# Reading a nanobody interface on a MoaD/ThiS family protein

A phenylalanine supplies the only aromatic side chain at this site on a MoaD/ThiS family protein from Bacillaceae. Around it lie largely hydrophobic strands and their neighbouring loops. The binder is a nanobody, and every structure and binding outcome here is computed rather than measured.

Target sequence: MKVIYRYFGVPVPVLTDEKKEIEIGIGSTIDELMNVLCADMEEASSEMLQKATFLVNNIGAKRETVLNDNDEIIILNPIGGG

Starting nanobody: QVQLQESGGGLVAAGGSLRLSCAASGNSFRVLYMGWYRQAPGKERELVASIYSDGTINYADSVKGRFTISRDNAKNTVYLAMASLKPEDTAVYYCAALVRSLDGDPDDPENMRLYWGQGTQVTVSS

The predicted pose of the binder on its target:
């Protein structure tokens, strides 16, 4: 299935604010998406994104959230207090 | 419910300045993030500038040194001061706000929502 993602955070080398598409397995979670996106990242950037804030279709989500075809995911830097 | 009210767009000559405002209003919410995005005809919406609740600020490379984002936390309002405007800055400018509802379970991620404004046109004449 295909999902769309954007990074709304402080820039990191691998993630930009550009809208991007990626093919992932049907029934994938945000956690599984992030494992794919972080596969080639440096440890410091990967650790920061472990605590990222996620939105699916403009609504807050968690790493266990199951994604559907054509979902839009927004990834933000960790937001203090939550 | 949260509503975003944008203002400050318009027509300006190249080299001129404009100041955009976006106020978030509603009941029982906290603003986590506010940002300005723009969309020119035939292009994708792109980030212009953003500010997190902790004060972290980002700018697109194309506006660094010319645009300044700021906020007034008491009014839940974000501003975009645009100087040295170029025809290439012509676009519809959208305010975005990530908010958390204070009425629900603070651990429920669905208490966070991203809202978008209706957009304000900025036109820079050469």
């Amino acid at each position: 299935m295909k999902v769309i993602y954007r990074y709304f955070g402080v820039p990191v080398p691998v993630l930009t604010d550009e809208k991007k598409e990626i093919e992932i397995g049907i029934g994938s979670t945000i956690d599984e998406l992030m494992n794919v996106l972080c596969a080639d990242m440096e440890e410091a950037s990967s650790e920061m994104l472990q605590k990222a804030t996620f939105l699916v279709n403009n609504i807050g989500a968690k790493r266990e959230t199951v994604l559907n075809d054509n979902d839009e995911i927004i990834i933000l830097n960790p937001i203090g207090g939550g | 419910q949260v509503q975003l009210q944008e203002s400050g767009g318009g027509l300006v000559a190249a080299g001129g300045s404009l100041r955009l405002s976006c106020a978030a209003s509603g009941n029982s919410f906290r603003v986590l993030y506010m940002g300005w995005y723009r969309q020119a005809p035939g292009k994708e919406r792109e980030l212009v500038a953003s500010i997190y609740s902790d004060g972290t600020i980002n700018y697109a490379d194309s506006v660094k040194g010319r645009f300044t984002i700021s906020r007034d936390n008491a009014k839940n309002t974000v501003y975009l001061a645009m100087a040295s405007l170029k025809p290439e800055d012509t676009a519809v400018y959208y305010c975005a706000a990530l908010v958390r509802s204070l009425d629900g379970d603070p651990d429920d991620p669905e208490n966070m929502r991203l809202y978008w404004g209706q957009g304000t046109q900025v036109t820079v004449s050469s």

Numbering runs sequentially along each chain, without an antibody scheme. At the start, the binder's framework residues Tyr37 and Trp116 rest on target Phe8, while CDR3 lies against the target's Leu55 and Asn58 to Lys62. Each round makes substitutions in the reference, the best design so far.

## Y52H and N58Y

Is the binder weaker or stronger with Y52H and N58Y? Stronger, by prediction, and it becomes the reference.

In CDR2, His52 keeps tyrosine's contact with target Ile79 but loses Asn77. Tyr58 reaches both target Val10 and Ile79, where asparagine met only Val10, so its ring plausibly covers more hydrophobic surface. The pose also shifts, bringing binder Tyr33 onto target Pro78, and neither substitution can take sole credit.

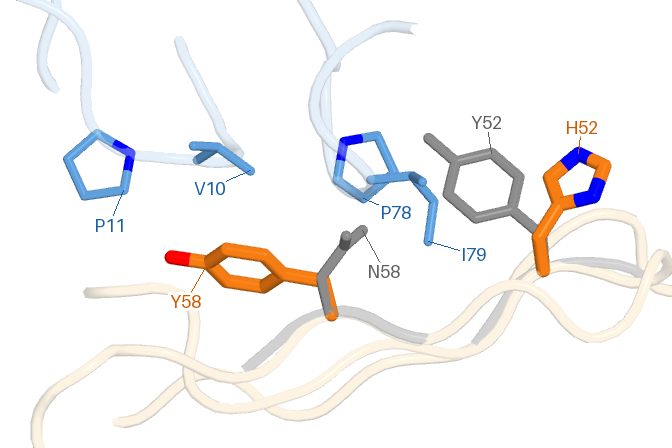
Y52H and N58Y near target Val10, Pro11, Pro78 and Ile79, with old side chains gray, new ones orange and target residues blue. Here and below, any dashes link polar atoms that lie close in one sampled model; a bond that most other predictions lack is treated as absent in the text.

## H52Y and R100G

Is H52Y with R100G a neutral change for binding? Yes, the prediction is about the same, and the reference stays.

Tyr52 adds target Pro78 to histidine's Ile79 contact, while CDR3 position 100 has no steady contact either way. Tyrosine's return at no apparent cost suggests that N58Y mattered more in round 1.

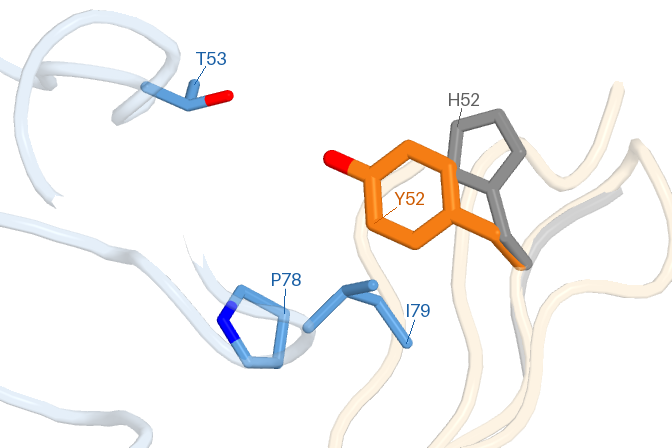
H52Y beside target Thr53, Pro78 and Ile79.

## Y58I and L114F

Would you expect Y58I and L114F to destabilise the complex? Yes, the predicted loss is large.

Ile58 meets target Pro78 but gives up Val10 and Ile79, perhaps lacking the ring's reach. In CDR3, Phe114 keeps target Leu55, trades Ile74 for Leu76 and gains a backbone hydrogen bond to Asn58. The framework also loses its contacts with target Thr16 and Asp17.

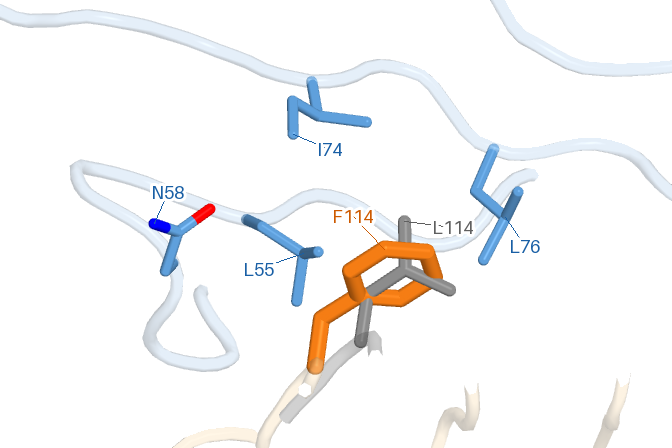
L114F among target Leu55, Asn58, Ile74 and Leu76.

## G104D and M112L

Is binding lower or higher after G104D and M112L? It is predicted to be much lower.

In CDR3, Leu112 retains methionine's backbone hydrogen bond to target Gly60 but loses the packing there. Position 104 makes no steady contact before or after. Such small changes hardly explain the result, though losing glycine might strain the loop.

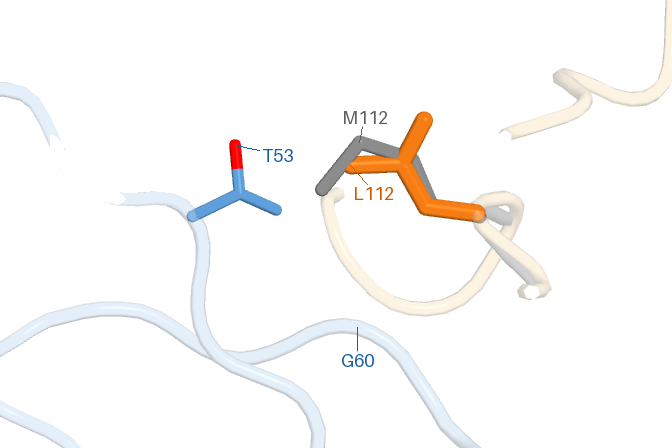
M112L near target Thr53 and Gly60.

## Y33I, P106D and P109V

Is the Y33I, P106D and P109V variant worth pursuing? No, its predicted binding is far worse.

In CDR1, Ile33 loses tyrosine's contact with target Pro78 and only grazes Ile79. In CDR3, Val109 adds target Gly60 to proline's Ala61 and Lys62 contacts, while position 106 still has no steady partner. The pose moves, rearranging the framework contacts around target Asp17.

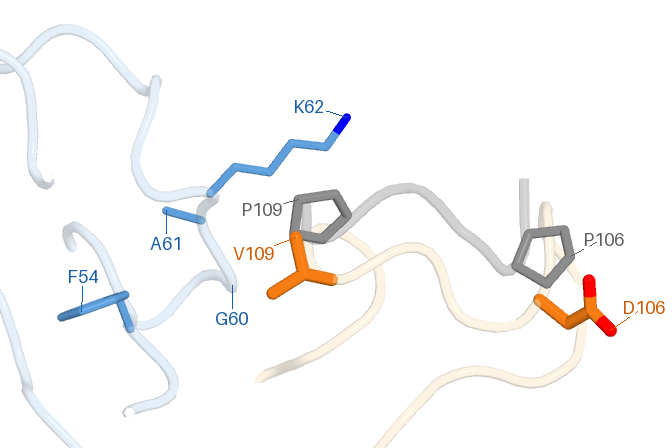
P109V and P106D, shown with target Phe54, Gly60, Ala61 and Lys62.

## Y33F and L98M

Do Y33F and L98M favour or disfavour binding? They strongly disfavour it in the prediction, which yields no reliable pose.

In the reference, Tyr33 rests on target Pro78, and CDR3's Leu98 on Thr53 and Leu76. The pair removes a hydroxyl and exchanges a branched side chain for a more flexible one. Either could be responsible.

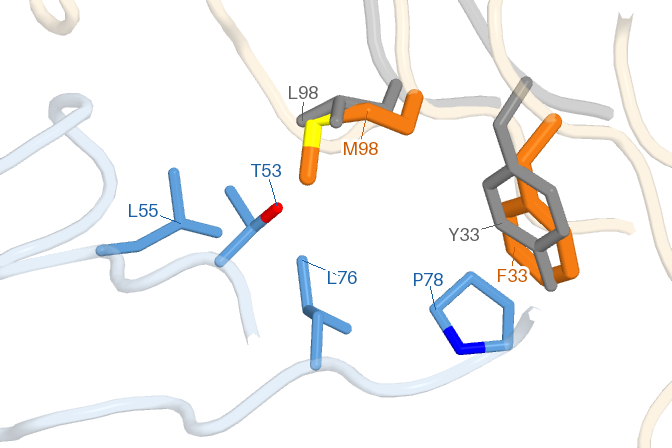
L98M and Y33F with target Thr53, Leu55, Leu76 and Pro78.

## Y33H, S50G and L98M

Do Y33H, S50G and L98M make a weaker or stronger binder? A far weaker one is predicted, with its placement uncertain.

The reference's Ser50, in CDR2, sits against target Pro78 and hydrogen-bonds to its backbone. Glycine has no hydroxyl to offer. Histidine also puts a smaller, more polar ring at 33, and methionine again replaces Leu98.

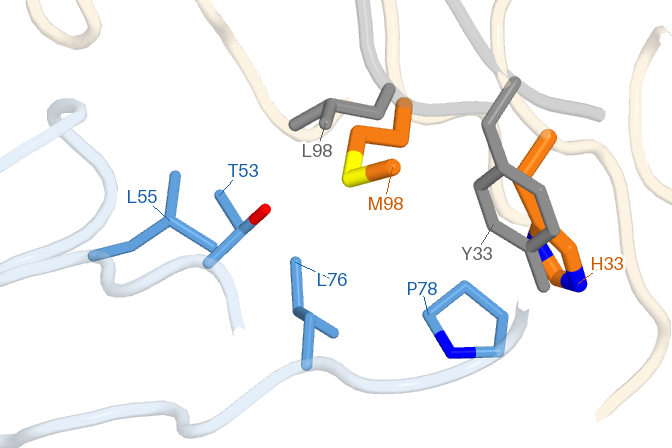
L98M and Y33H with target Thr53, Leu55, Leu76 and Pro78.

## Y33V, I51L and L98F

Are Y33V, I51L and L98F neutral together? No, they are predicted to be highly detrimental, leaving no dependable pose.

Valine shortens the side chain facing target Pro78, and phenylalanine may crowd Thr53 and Leu76. CDR2's Ile51 only brushes target Ile79 to begin with. Leu98 looks hard to replace, although position 33 changes alongside it every time.

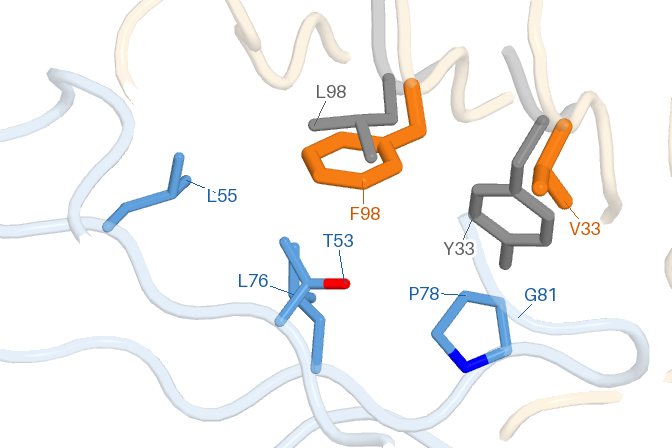
L98F and Y33V with target Thr53, Leu55, Leu76, Pro78 and Gly81.

## P106D, P109V and M112L

Would you expect P106D, P109V and M112L to destabilise the complex? No, they are predicted to stabilise it, and all three enter the reference.

Val109 meets target Gly60 and Ala61, where proline met Ala61 and Lys62. Leu112 keeps the backbone bond to Gly60, and Asp106 has no steady contact. These contacts do not explain the gain. The result does cast suspicion on G104D in round 4 and Y33I in round 5, at least in those combinations.

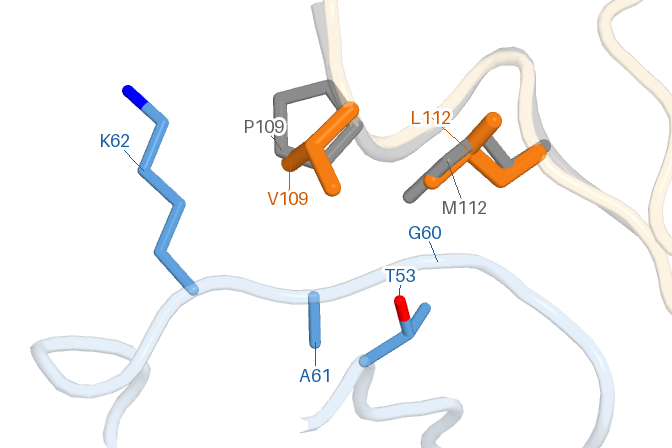
M112L and P109V near target Thr53, Gly60, Ala61 and Lys62.

## S50K, L112F and L114T

Is binding lower or higher after S50K, L112F and L114T? Far lower in the prediction, and no clear pose emerges.

Lysine puts a long, charged side chain where Ser50 bonds to the backbone of target Pro78. Threonine offers target Leu55 and Ile74 less hydrophobic surface than Leu114, and Phe112 adds bulk beside Gly60. Any of these could contribute.

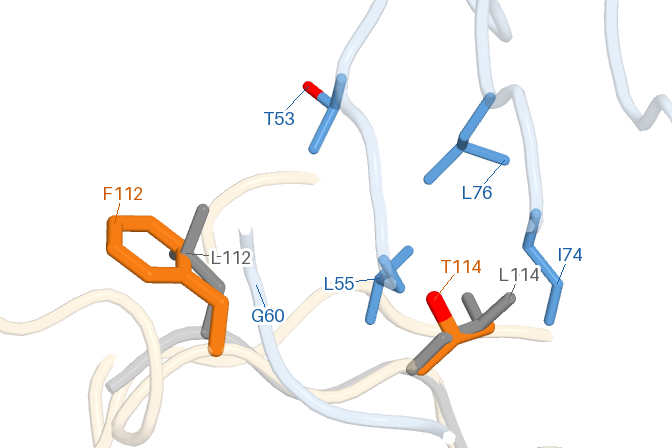
L112F and L114T with target Thr53, Leu55, Gly60, Ile74 and Leu76.

## H52N and V109G

Is the H52N and V109G variant worth pursuing? No, it is predicted to bind far worse and cannot be placed reliably.

Asparagine removes the ring lying on target Ile79, and glycine removes the side chain against Gly60 and Ala61. Lost packing or a looser CDR3 could be the cause.

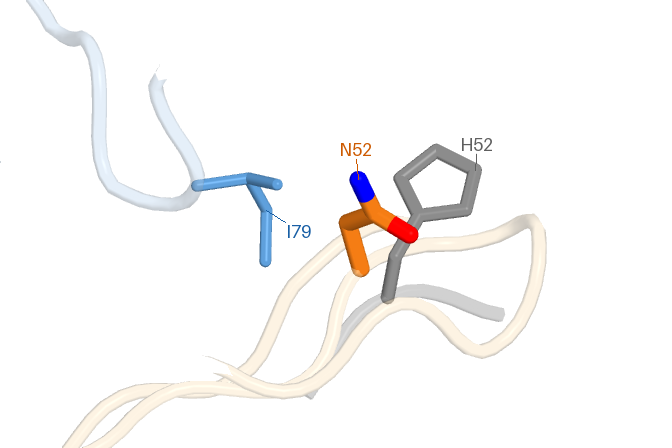
H52N beside target Ile79.

## Y33I and R100Y

Do Y33I and R100Y favour or disfavour binding? They favour predicted binding, and both join the reference.

Ile33 now keeps tyrosine's contact with target Pro78, a suitable partner for a nonpolar side chain, and binder Leu114 gains target Leu76. Position 100 still makes no steady contact. This design differs from round 5 only by M112L and R100Y, so isoleucine's fit seems to depend on CDR3.

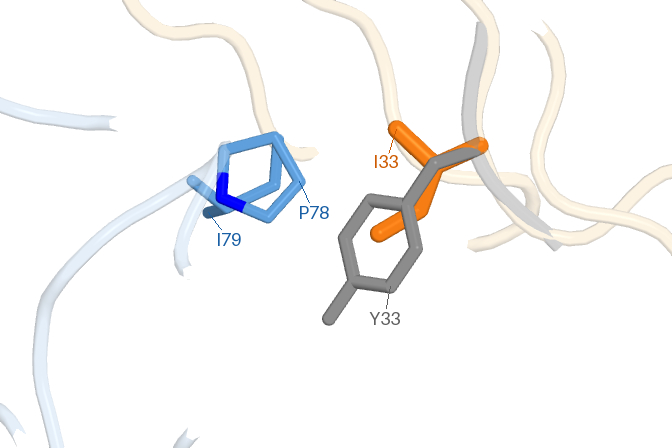
Y33I beside target Pro78 and Ile79.

## Y58I, V109Y and R113Y

Is the binder weaker or stronger with Y58I, V109Y and R113Y? Much weaker, by prediction, with no trustworthy pose.

As in round 3, the ring bridging target Val10 and Ile79 is removed. Bulky tyrosines also replace two CDR3 residues, Val109 against target Ala61 and Lys62, and Arg113 against Ile59, so the causes cannot be separated.

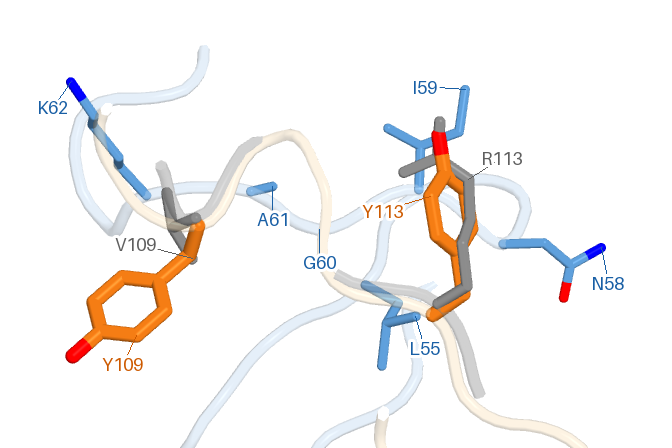
V109Y and R113Y with target Leu55 and Asn58 to Lys62.

## I33F and L114V

Are I33F and L114V neutral for binding? No, the predicted penalty is large and the pose is unresolved.

Valine may be too short to span target Leu55, Ile74 and Leu76 as Leu114 does. Phenylalanine facing target Pro78 also appears in round 6, but bulk alone is an unlikely explanation, since tyrosine fits there in earlier references.

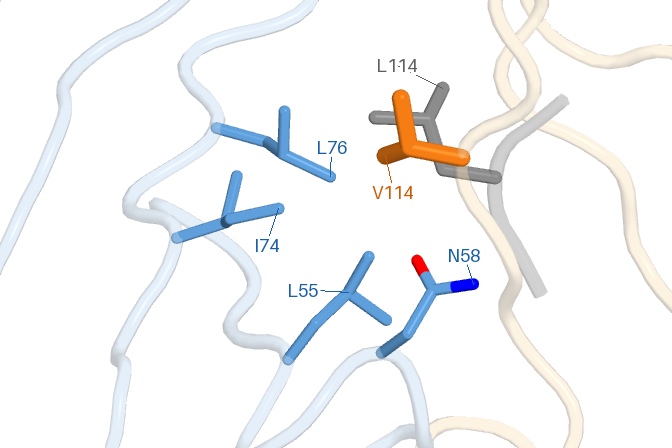
L114V among target Leu55, Asn58, Ile74 and Leu76.

## H52F and D108W

Would you expect H52F and D108W to destabilise the complex? Yes, severely in the prediction, which settles on no reliable arrangement.

Phenylalanine keeps a ring for target Ile79 but lacks the polar groups of histidine and tyrosine. In CDR3, Asp108 only skims target Lys62, yet tryptophan removes a potentially complementary charge and adds considerable bulk.

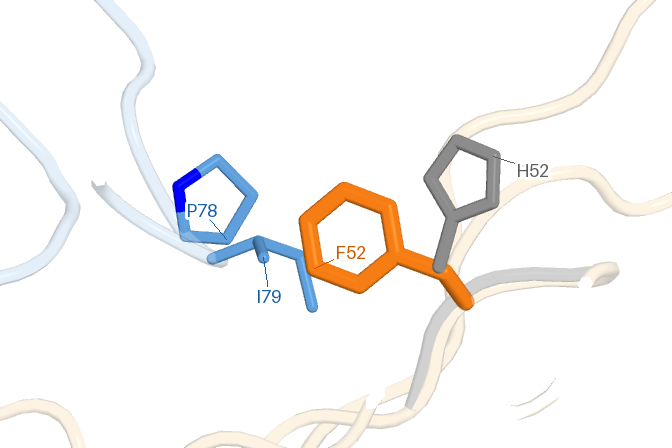
H52F beside target Pro78 and Ile79.

## V109L and E110S

Is binding lower or higher after V109L and E110S? It is predicted to be lower, so the reference stays.

Leu109 meets target Ala61 and Lys62 just as valine does. Ser110, like glutamate, makes only glancing contact with target Ile59 and Gly60. The contacts leave the loss unexplained.

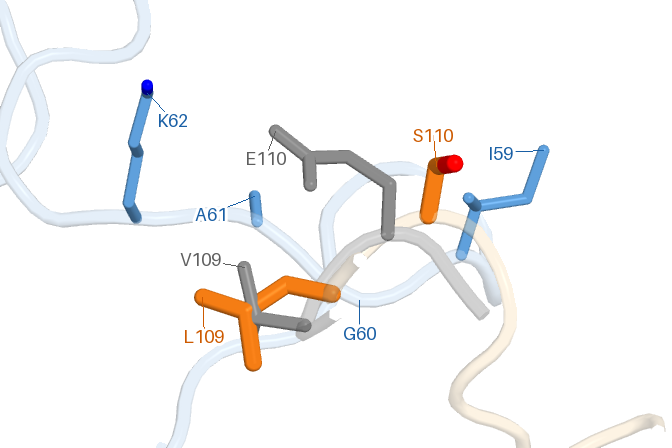
V109L and E110S near target Ile59, Gly60, Ala61 and Lys62.

## What the target wants

The best design comes from round 12 and carries Y33I, Y52H, N58Y, R100Y, P106D, P109V and M112L. Its predicted binding is far better than the start's, and its interface is modelled with confidence.

Final nanobody: QVQLQESGGGLVAAGGSLRLSCAASGNSFRVLIMGWYRQAPGKERELVASIHSDGTIYYADSVKGRFTISRDNAKNTVYLAMASLKPEDTAVYYCAALVYSLDGDDDDVENLRLYWGQGTQVTVSS

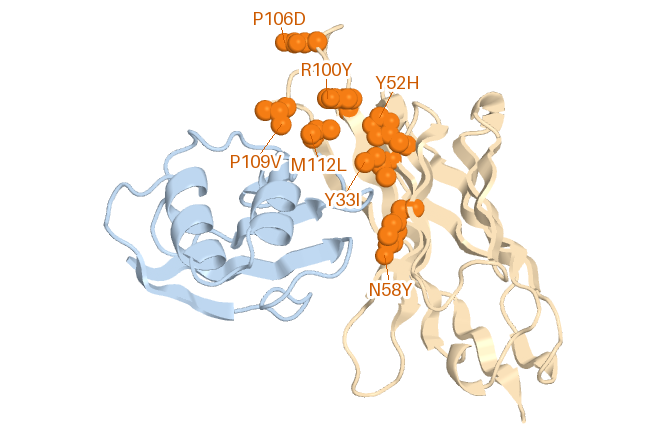
The whole final complex, with the target pale blue, the binder pale orange and side chains that differ from the start as orange spheres.

The predictions favour close coverage of target Val10, Pro78 and Ile79. That means tyrosine at binder position 58, histidine or tyrosine at 52, a small hydrogen-bonding serine at 50, and tyrosine or, with a suitable CDR3, isoleucine at 33.

On the target's strands, they favour leucines at binder 98 and 114, covering Leu55, Ile74 and Leu76. Binder Tyr37 and Trp116 rest on target Phe8, though neither is varied. Along the target's Ile59 to Lys62 loop, the best design uses a compact Val109, a backbone hydrogen bond from Leu112, and Arg113.

Because every round combines substitutions, the cautions are inferences. The predictions argue against replacing binder Ser50, Tyr58, Leu98 or Leu114, against phenylalanine at 33 or 52, and against removing or enlarging the side chain at 109. CDR3 residues without steady contacts, such as Gly104, should not be assumed free to change.